User: The target is a gamma-glutamylcyclotransferase AIG2-like domain-containing protein from candidate-phylum bacteria. Its site spans helices, loops and neighboring strands, and the design is a 65-residue minibinder.

Target sequence: MPERKREGDTLLFAYGTLMRGLERHRFLAAGTTLIGRGTVRGRLLSLGRYPGIVDGGDRVTGELYRIDDEELLPAVDREEGYNFLRRRAVVTLTDGRRARAWIYRYRGPRERAAVIPAGDWRNRWR

Starting binder: HILNDRQADALLRRFNRALRQGRPDEAERLLEIVMARAERLEDYAFVVHFLKRRIAKQRAEQAAQ

Co-folded model of the target and the binder:
């Protein structure tokens, strides 16, 4: 029972402007707790001022958050807009633990998108 | 005393902690500071609406106990 682990925590993986210190983090700050850094499998695209993840085999770097109020998710959905869909993903944390979390996957136009080879939005200019 | 985005976000994290602790009056005080001092208040308008609803919900739940 304690090992079953309360299905409890609703988790969100942020890989773009929702991350700590970036311009949209305010949507997470008041309603989440940072668990740690980690990766998901995918392909990170630059869309100019923000990134989007699509299917792919790369490691995409980001931050795992526990959602402390589930009413936050509809609010974030609204702010992410039409071109992003909330989907499940498996996150691998830096300590090797794995967790299932929500992620916002990009479904919009790709004609002007560029792949970010390192998969790391925060450090994309390195 | 203008708050940059980093400072405003830090107050919002304290807001979240106050609500998790069942302290809606402290959460409201923190939100009022953000509303009064944030450098780019218009960028917080949607978040403020959502957070006021969270305060009201917690107060209603406490009053029903």
């Amino acid at each position: 029972m304690p090992e079953r682990k309360r299905e409890g925590d609703t988790l969100l993986f942020a890989y773009g402007t929702l991350m700590r210190g970036l311009e949209r983090h305010r949507f997470l700050a008041a309603g989440t707790t940072l668990i740690g850094r980690g990766t998901v499998r995918g392909r990170l695209l630059s869309l100019g001022r923000y990134p989007g993840i699509v299917d792919g085999g790369d490691r995409v770097t980001g931050e795992l958050y526990r959602i402390d109020d589930e009413e936050l998710l509809p609010a974030v959905d609204r702010e992410e807009g039409y071109n992003f869909l909330r989907r499940r993903a498996v996150v691998t944390l830096t300590d090797g633990r794995r967790a299932r979390a929500w992620i916002y996957r990009y479904r919009g136009p790709r004609e002007r998108a560029a792949v970010i080879p390192a998969g790391d939005w925060r450090n994309r200019w390195r | 005393h203008i708050l940059n985005d980093r400072q405003a976000d830090a107050l919002l994290r304290r807001f979240n902690r106050a609500l998790r602790q069942g302290r809606p009056d402290e959460a409201e005080r923190l939100l009022e500071i953000v509303m009064a001092r944030a450098e780019r208040l218009e960028d917080y308008a949607f978040v403020v609406h959502f957070l006021k609803r969270r305060i009201a919900k917690q107060r209603a739940e406490q009053a029903a106990q």

How do they meet?

Model: Binder helix 1 lies against target Ala29 through Thr32 and Asp68. Helix 3 meets target Arg26, Phe27, Leu72 and the acidic Asp69 and Glu71. All structures and binding effects here are computed predictions, not experimental findings. Each trial changes the baseline, the best binder so far.

User: What does changing asparagine 16 to tyrosine do?

Model: Predicted binding is greatly reduced. Binder Asn16, on helix 1, hydrogen-bonds to target Asp68 and the Thr32 backbone. A bulky ring may not fit there, though the variant cannot be placed reliably.

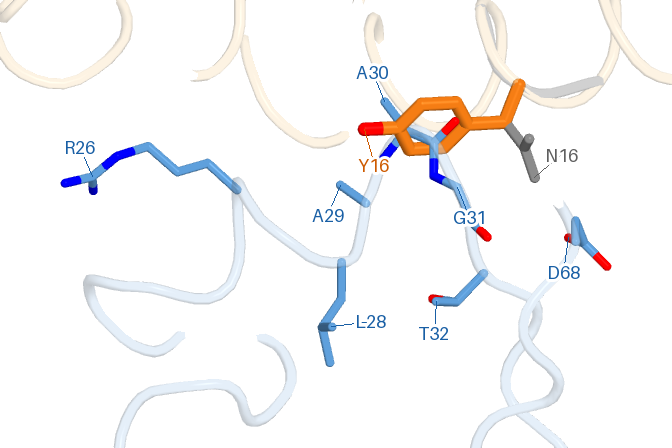
Asparagine 16 (gray) to tyrosine (orange), overlaid on the baseline pose near target Thr32 and Asp68 (blue). These views use one predicted model apiece and draw its polar contacts as dashes; only those that persist from model to model count as bonds in the text.

User: And phenylalanine 50 to tryptophan with arginine 54 to tyrosine?

Model: This is expected to reduce affinity. On helix 3, Phe50 rests against target Leu72, while Arg54 forms a salt bridge with target Asp69. The new pose is uncertain, but tryptophan adds bulk and tyrosine lacks the positive charge.

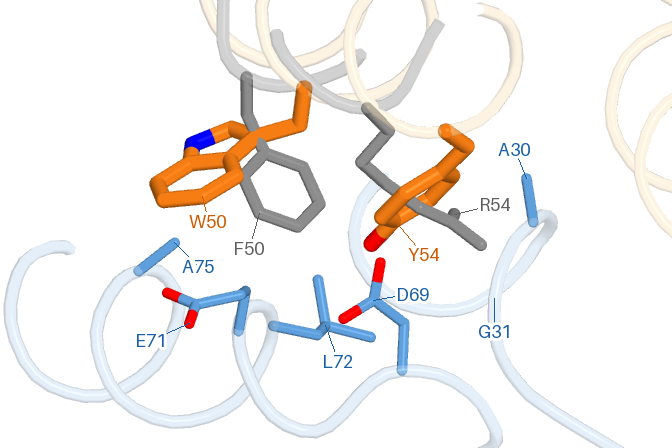
Phenylalanine 50 to tryptophan and arginine 54 to tyrosine, near target Asp69 and Leu72.

User: Asparagine 16 to tyrosine plus phenylalanine 50 to leucine?

Model: A large predicted loss follows, with no dependable pose. Tyr16 alone does similar harm, so the effect of shrinking the side chain facing target Leu72 is unclear.

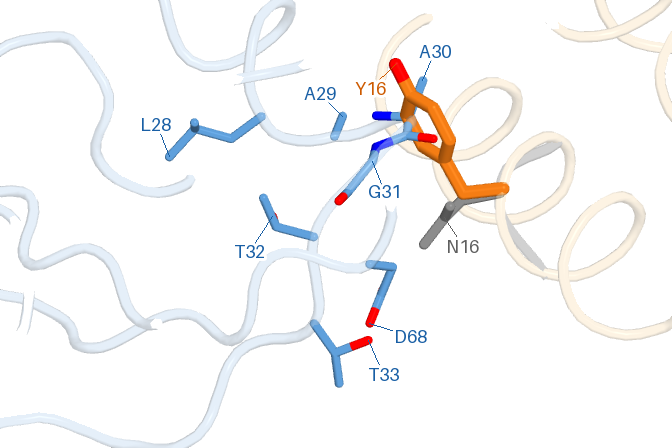
Asparagine 16 to tyrosine, overlaid on the baseline pose near target Thr32 and Asp68.

User: What about lysine 57 to arginine?

Model: Predicted binding is improved. Lys57, on helix 3, pairs with target Glu71; arginine keeps that salt bridge and adds one to target Asp69. Its broad guanidinium group probably spans the acids better. This becomes the baseline.

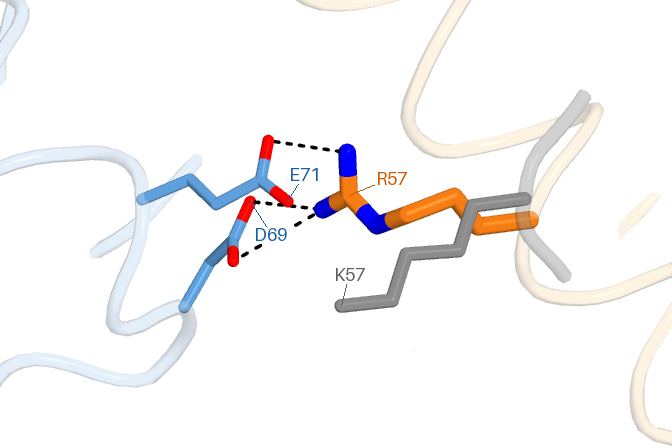
Lysine 57 to arginine, beside target Asp69 and Glu71.

User: Arginine 20 to aspartate with arginine 54 to histidine?

Model: These are predicted to diminish binding sharply. Binder Arg20 and Arg54 pair with target Asp68 and Asp69, respectively. No reliable pose emerges, but an acid and a mostly neutral histidine plausibly suit that acidic loop poorly.

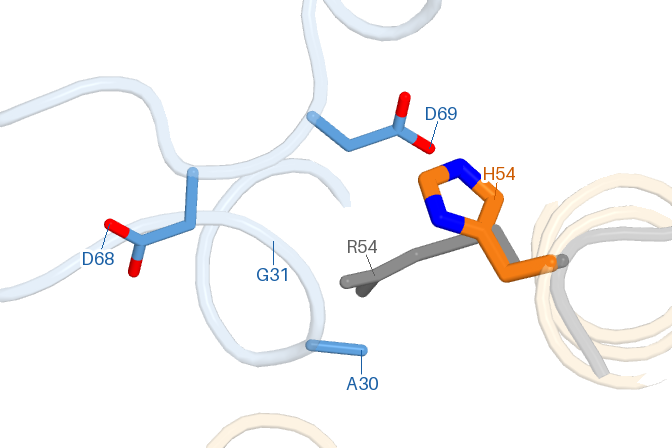
Arginine 54 to histidine, overlaid on the baseline pose near target Asp68 and Asp69.

User: How about arginine 20 to histidine and phenylalanine 46 to aspartate?

Model: Predicted binding is reduced. Binder His20 offers target Asp68 a hydrogen bond in place of a salt bridge. Binder Asp46 pairs with target Arg78 but gives up the ring's packing against target Phe27 and Ala75. Either trade could be responsible.

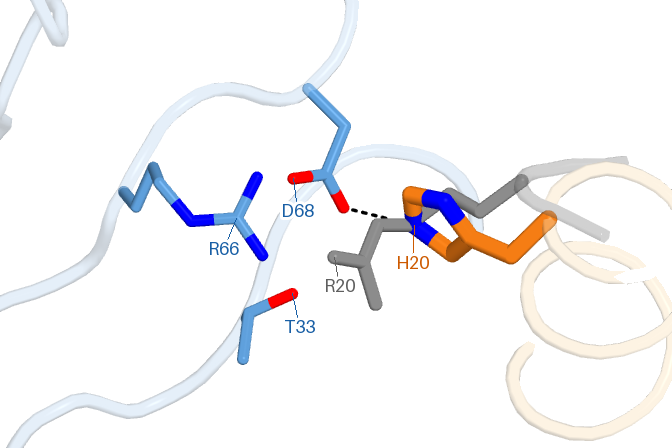
Arginine 20 to histidine, near target Arg66 and Asp68.

User: Histidine 49 to arginine with leucine 51 to valine?

Model: The result is a large predicted gain. On helix 3, position 49 goes from no lasting contact to grazing target Glu79, while Val51 touches target Ala30 more lightly than leucine does. These contacts hardly explain the gain, though binder Phe46 now also reaches target Leu72 and Val76, suggesting better seating. Both changes carry forward.

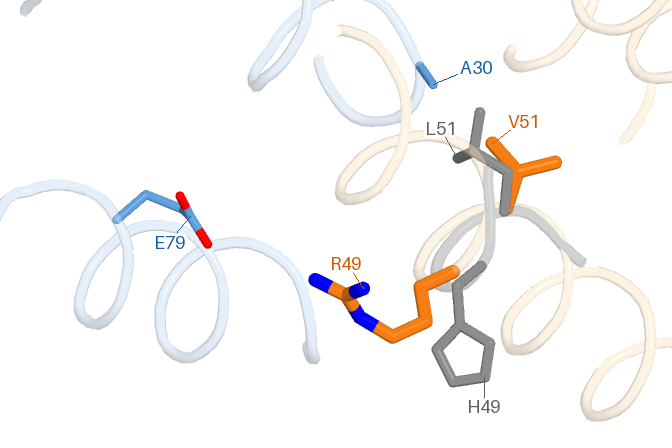
Leucine 51 to valine and histidine 49 to arginine, with target Ala30 and Glu79.

User: Arginine 53 to tyrosine and arginine 57 to valine?

Model: Together they are expected to reduce affinity greatly. Both arginines form salt bridges with target Glu71, and Arg57 also with target Asp69. Neither replacement keeps a stable contact, so lost charge pairing is the likely cause.

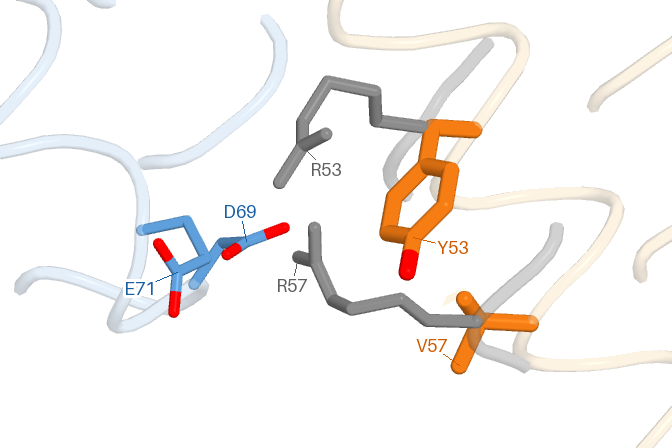
Arginine 57 to valine and arginine 53 to tyrosine, near target Asp69 and Glu71.

User: What does phenylalanine 50 to asparagine do?

Model: It is predicted to diminish binding. The ring lies against target Gly31, Asp69, Glu71 and Leu72, whereas asparagine only brushes the acids. Binder Arg57 also loses its bridge to target Asp69, so the ring may support neighboring contacts.

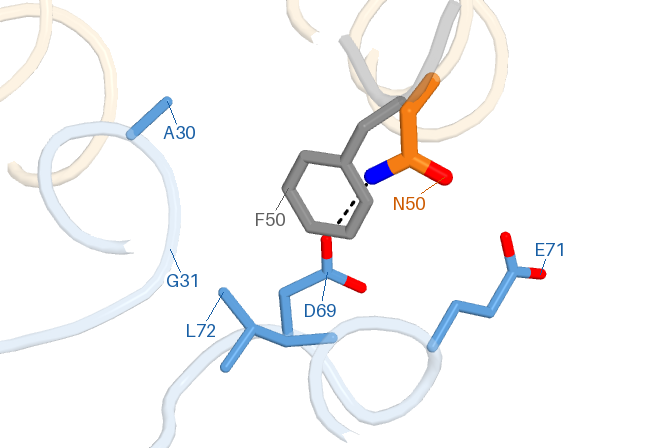
Phenylalanine 50 to asparagine, near target Asp69, Glu71 and Leu72.

User: Arginine 20 to alanine plus arginine 54 to phenylalanine?

Model: Predicted binding is strongly reduced, and the pose is unresolved. Alanine probably cannot reach target Asp68, and phenylalanine cannot reproduce arginine's bonds to target Asp69 and the Ala30 backbone.

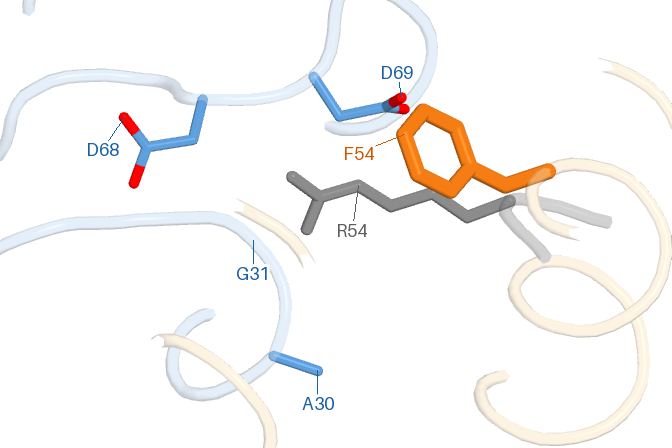
Arginine 54 to phenylalanine, overlaid on the baseline pose near target Ala30 and Asp69.

User: And leucine 12 to phenylalanine with phenylalanine 50 to leucine?

Model: This trial gives a large predicted loss. Binder Leu12 covers target Ala29 and Ala30, and binder Phe50 meets target Leu72. Both positions stay hydrophobic, hinting that shape matters, but there is no trustworthy pose to check.

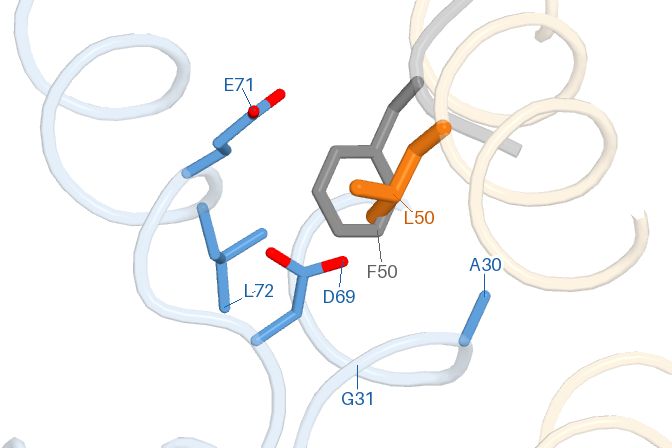
Phenylalanine 50 to leucine, near target Gly31 and Leu72.

User: Arginine 13 to leucine and arginine 54 to histidine?

Model: They are expected to reduce affinity sharply. Binder Arg13 only skims target Arg20, His25 and Ala29, so removing Arg54's salt bridge seems the likelier cause. The changes are not separated, however, and the placement is uncertain.

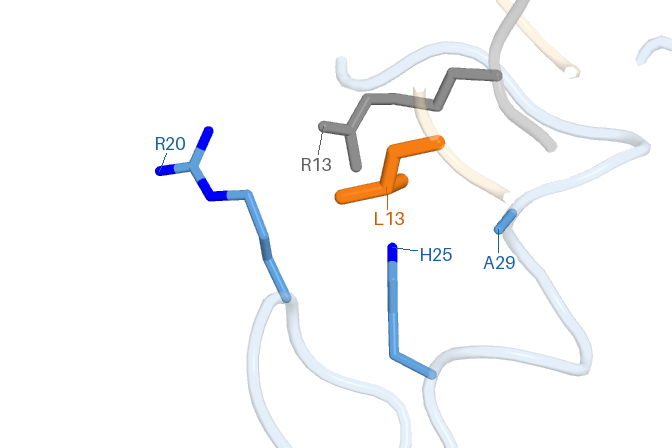
Arginine 13 to leucine, near target Arg20, His25 and Ala29.

User: Phenylalanine 50 to tyrosine with arginine 54 to asparagine?

Model: Predicted binding is greatly reduced. Both new residues hydrogen-bond to target Asp69, but arginine's salt bridge and backbone bond disappear, as does binder Arg53's bridge to target Glu71. Neutral hydrogen bonds appear to be poor compensation.

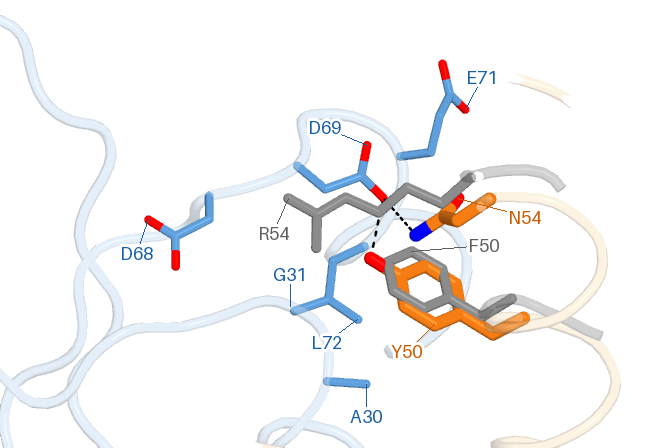
Phenylalanine 50 to tyrosine and arginine 54 to asparagine, around target Asp69.

User: What about asparagine 16 to tyrosine on the current baseline?

Model: Again there is a large predicted loss, without a credible pose. Asn16 still nestles against target Ala30, Gly31 and Asp68, apparently leaving little room for tyrosine.

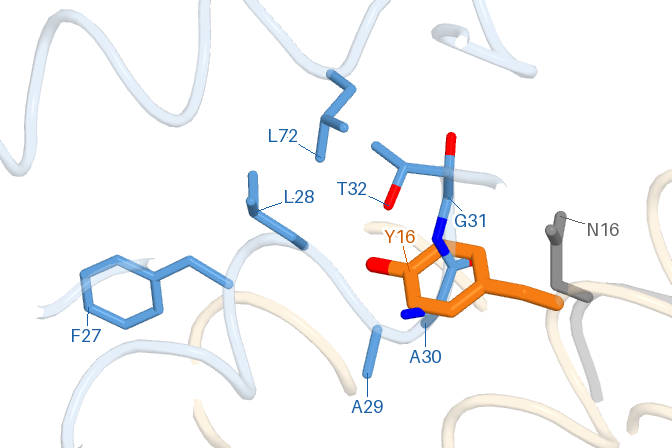
Asparagine 16 to tyrosine, overlaid on the baseline pose near target Ala30 and Gly31.

User: Phenylalanine 15 to isoleucine plus aspartate 43 to isoleucine?

Model: The pair is predicted to boost binding. Position 15 loses contact with target Ala30, while Ile43 rests against target Arg26, which aspartate only grazes. That arginine also gains packing from binder Leu12 but loses its bridge to binder Asp5. The added packing may outweigh the losses, and both changes join the baseline.

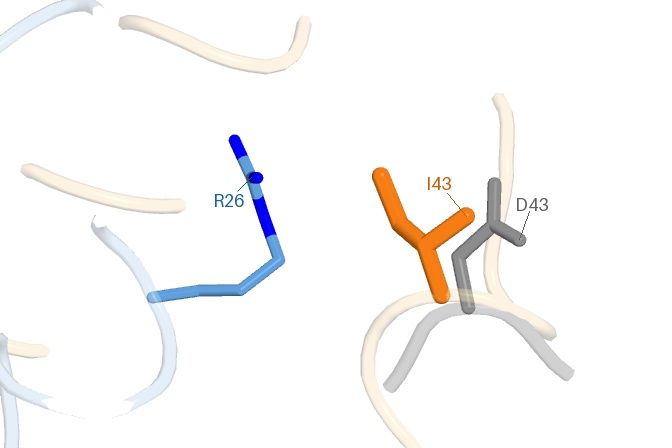
Aspartate 43 to isoleucine, beside target Arg26.

User: Tyrosine 44 to tryptophan with arginine 54 to tyrosine?

Model: Predicted binding is much reduced, and the binder's placement is unclear. Tryptophan may crowd target Arg26, where Tyr44 rests, and Tyr54 cannot form a salt bridge with target Asp69.

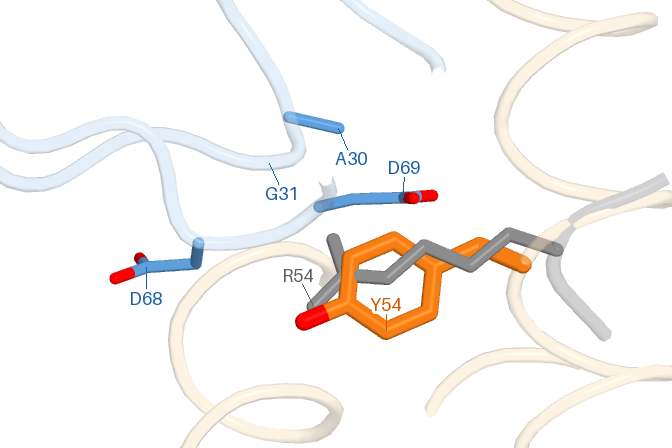
Arginine 54 to tyrosine, near target Asp68 and Asp69.

User: How does asparagine 16 to histidine fare?

Model: It is expected to reduce affinity. Histidine keeps asparagine's contacts and adds a hydrogen bond to the target's Ala30 backbone, so local contacts do not explain this. The cost may lie nearby, where binder Arg20 loses its bridge to target Asp68, and binder Leu12 and Phe50 lose some packing.

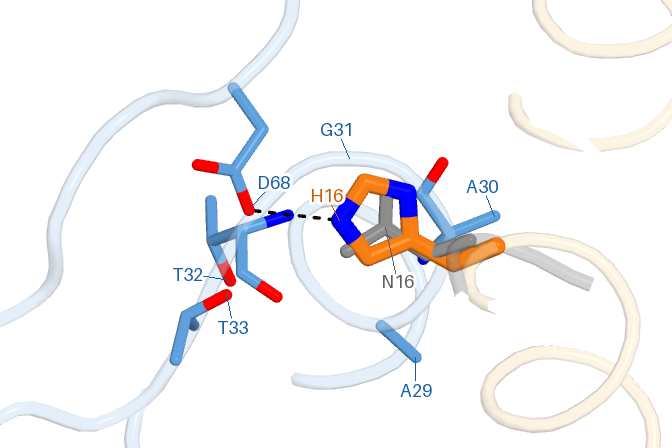
Asparagine 16 to histidine, near target Ala30, Thr32 and Asp68.

User: Asparagine 16 to glutamine with phenylalanine 50 to histidine?

Model: That brings a large predicted loss. The longer amide bonds to the target backbone at Gly31 instead of Thr32. Binder His50 hydrogen-bonds to target Asp69, which loses its salt bridge with binder Arg54. Either change could be disturbing the polar network.

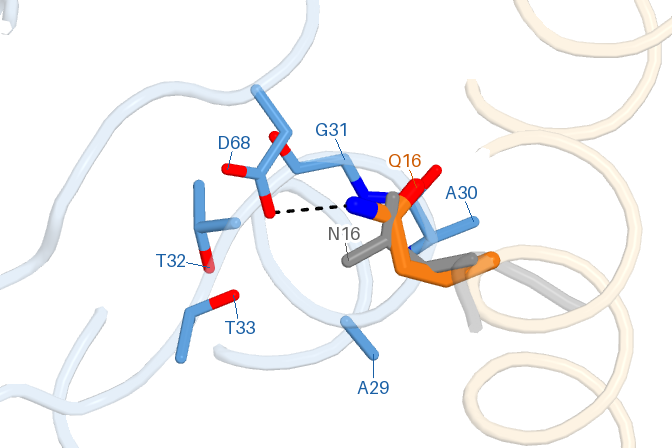
Asparagine 16 to glutamine, near target Gly31, Thr32 and Asp68.

User: Which design is best overall?

Model: The baseline carrying Ile15, Ile43, Arg49, Val51 and Arg57, whose predicted binding is greatly improved over the start.

Its sequence: HILNDRQADALLRRINRALRQGRPDEAERLLEIVMARAERLEIYAFVVRFVKRRIARQRAEQAAQ

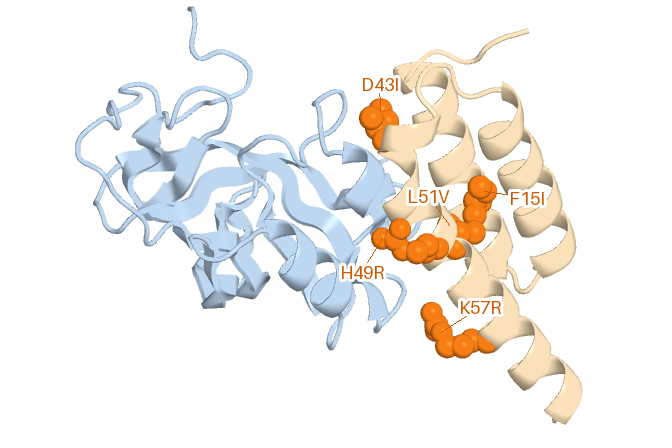
The final complex, with the target pale blue, the binder pale orange and changed side chains as orange spheres.

User: What does this target want from a binder?

Model: The predictions favor arginines at binder positions 20, 54 and 57, facing target Asp68, Asp69 and Glu71, and a compact asparagine at 16 bonding to the target backbone. Hydrophobic packing comes from binder Leu12, Phe46 and Phe50, with Ile43 and Tyr44 against target Arg26. Binder Arg49 with Val51, and Ile15 with Ile43, are favored as pairs, with individual contributions unknown.

The predictions argue against enlarging position 16, replacing Phe50, or removing positive charge opposite the acidic patch, although the evidence on removing charge comes entirely from combined changes.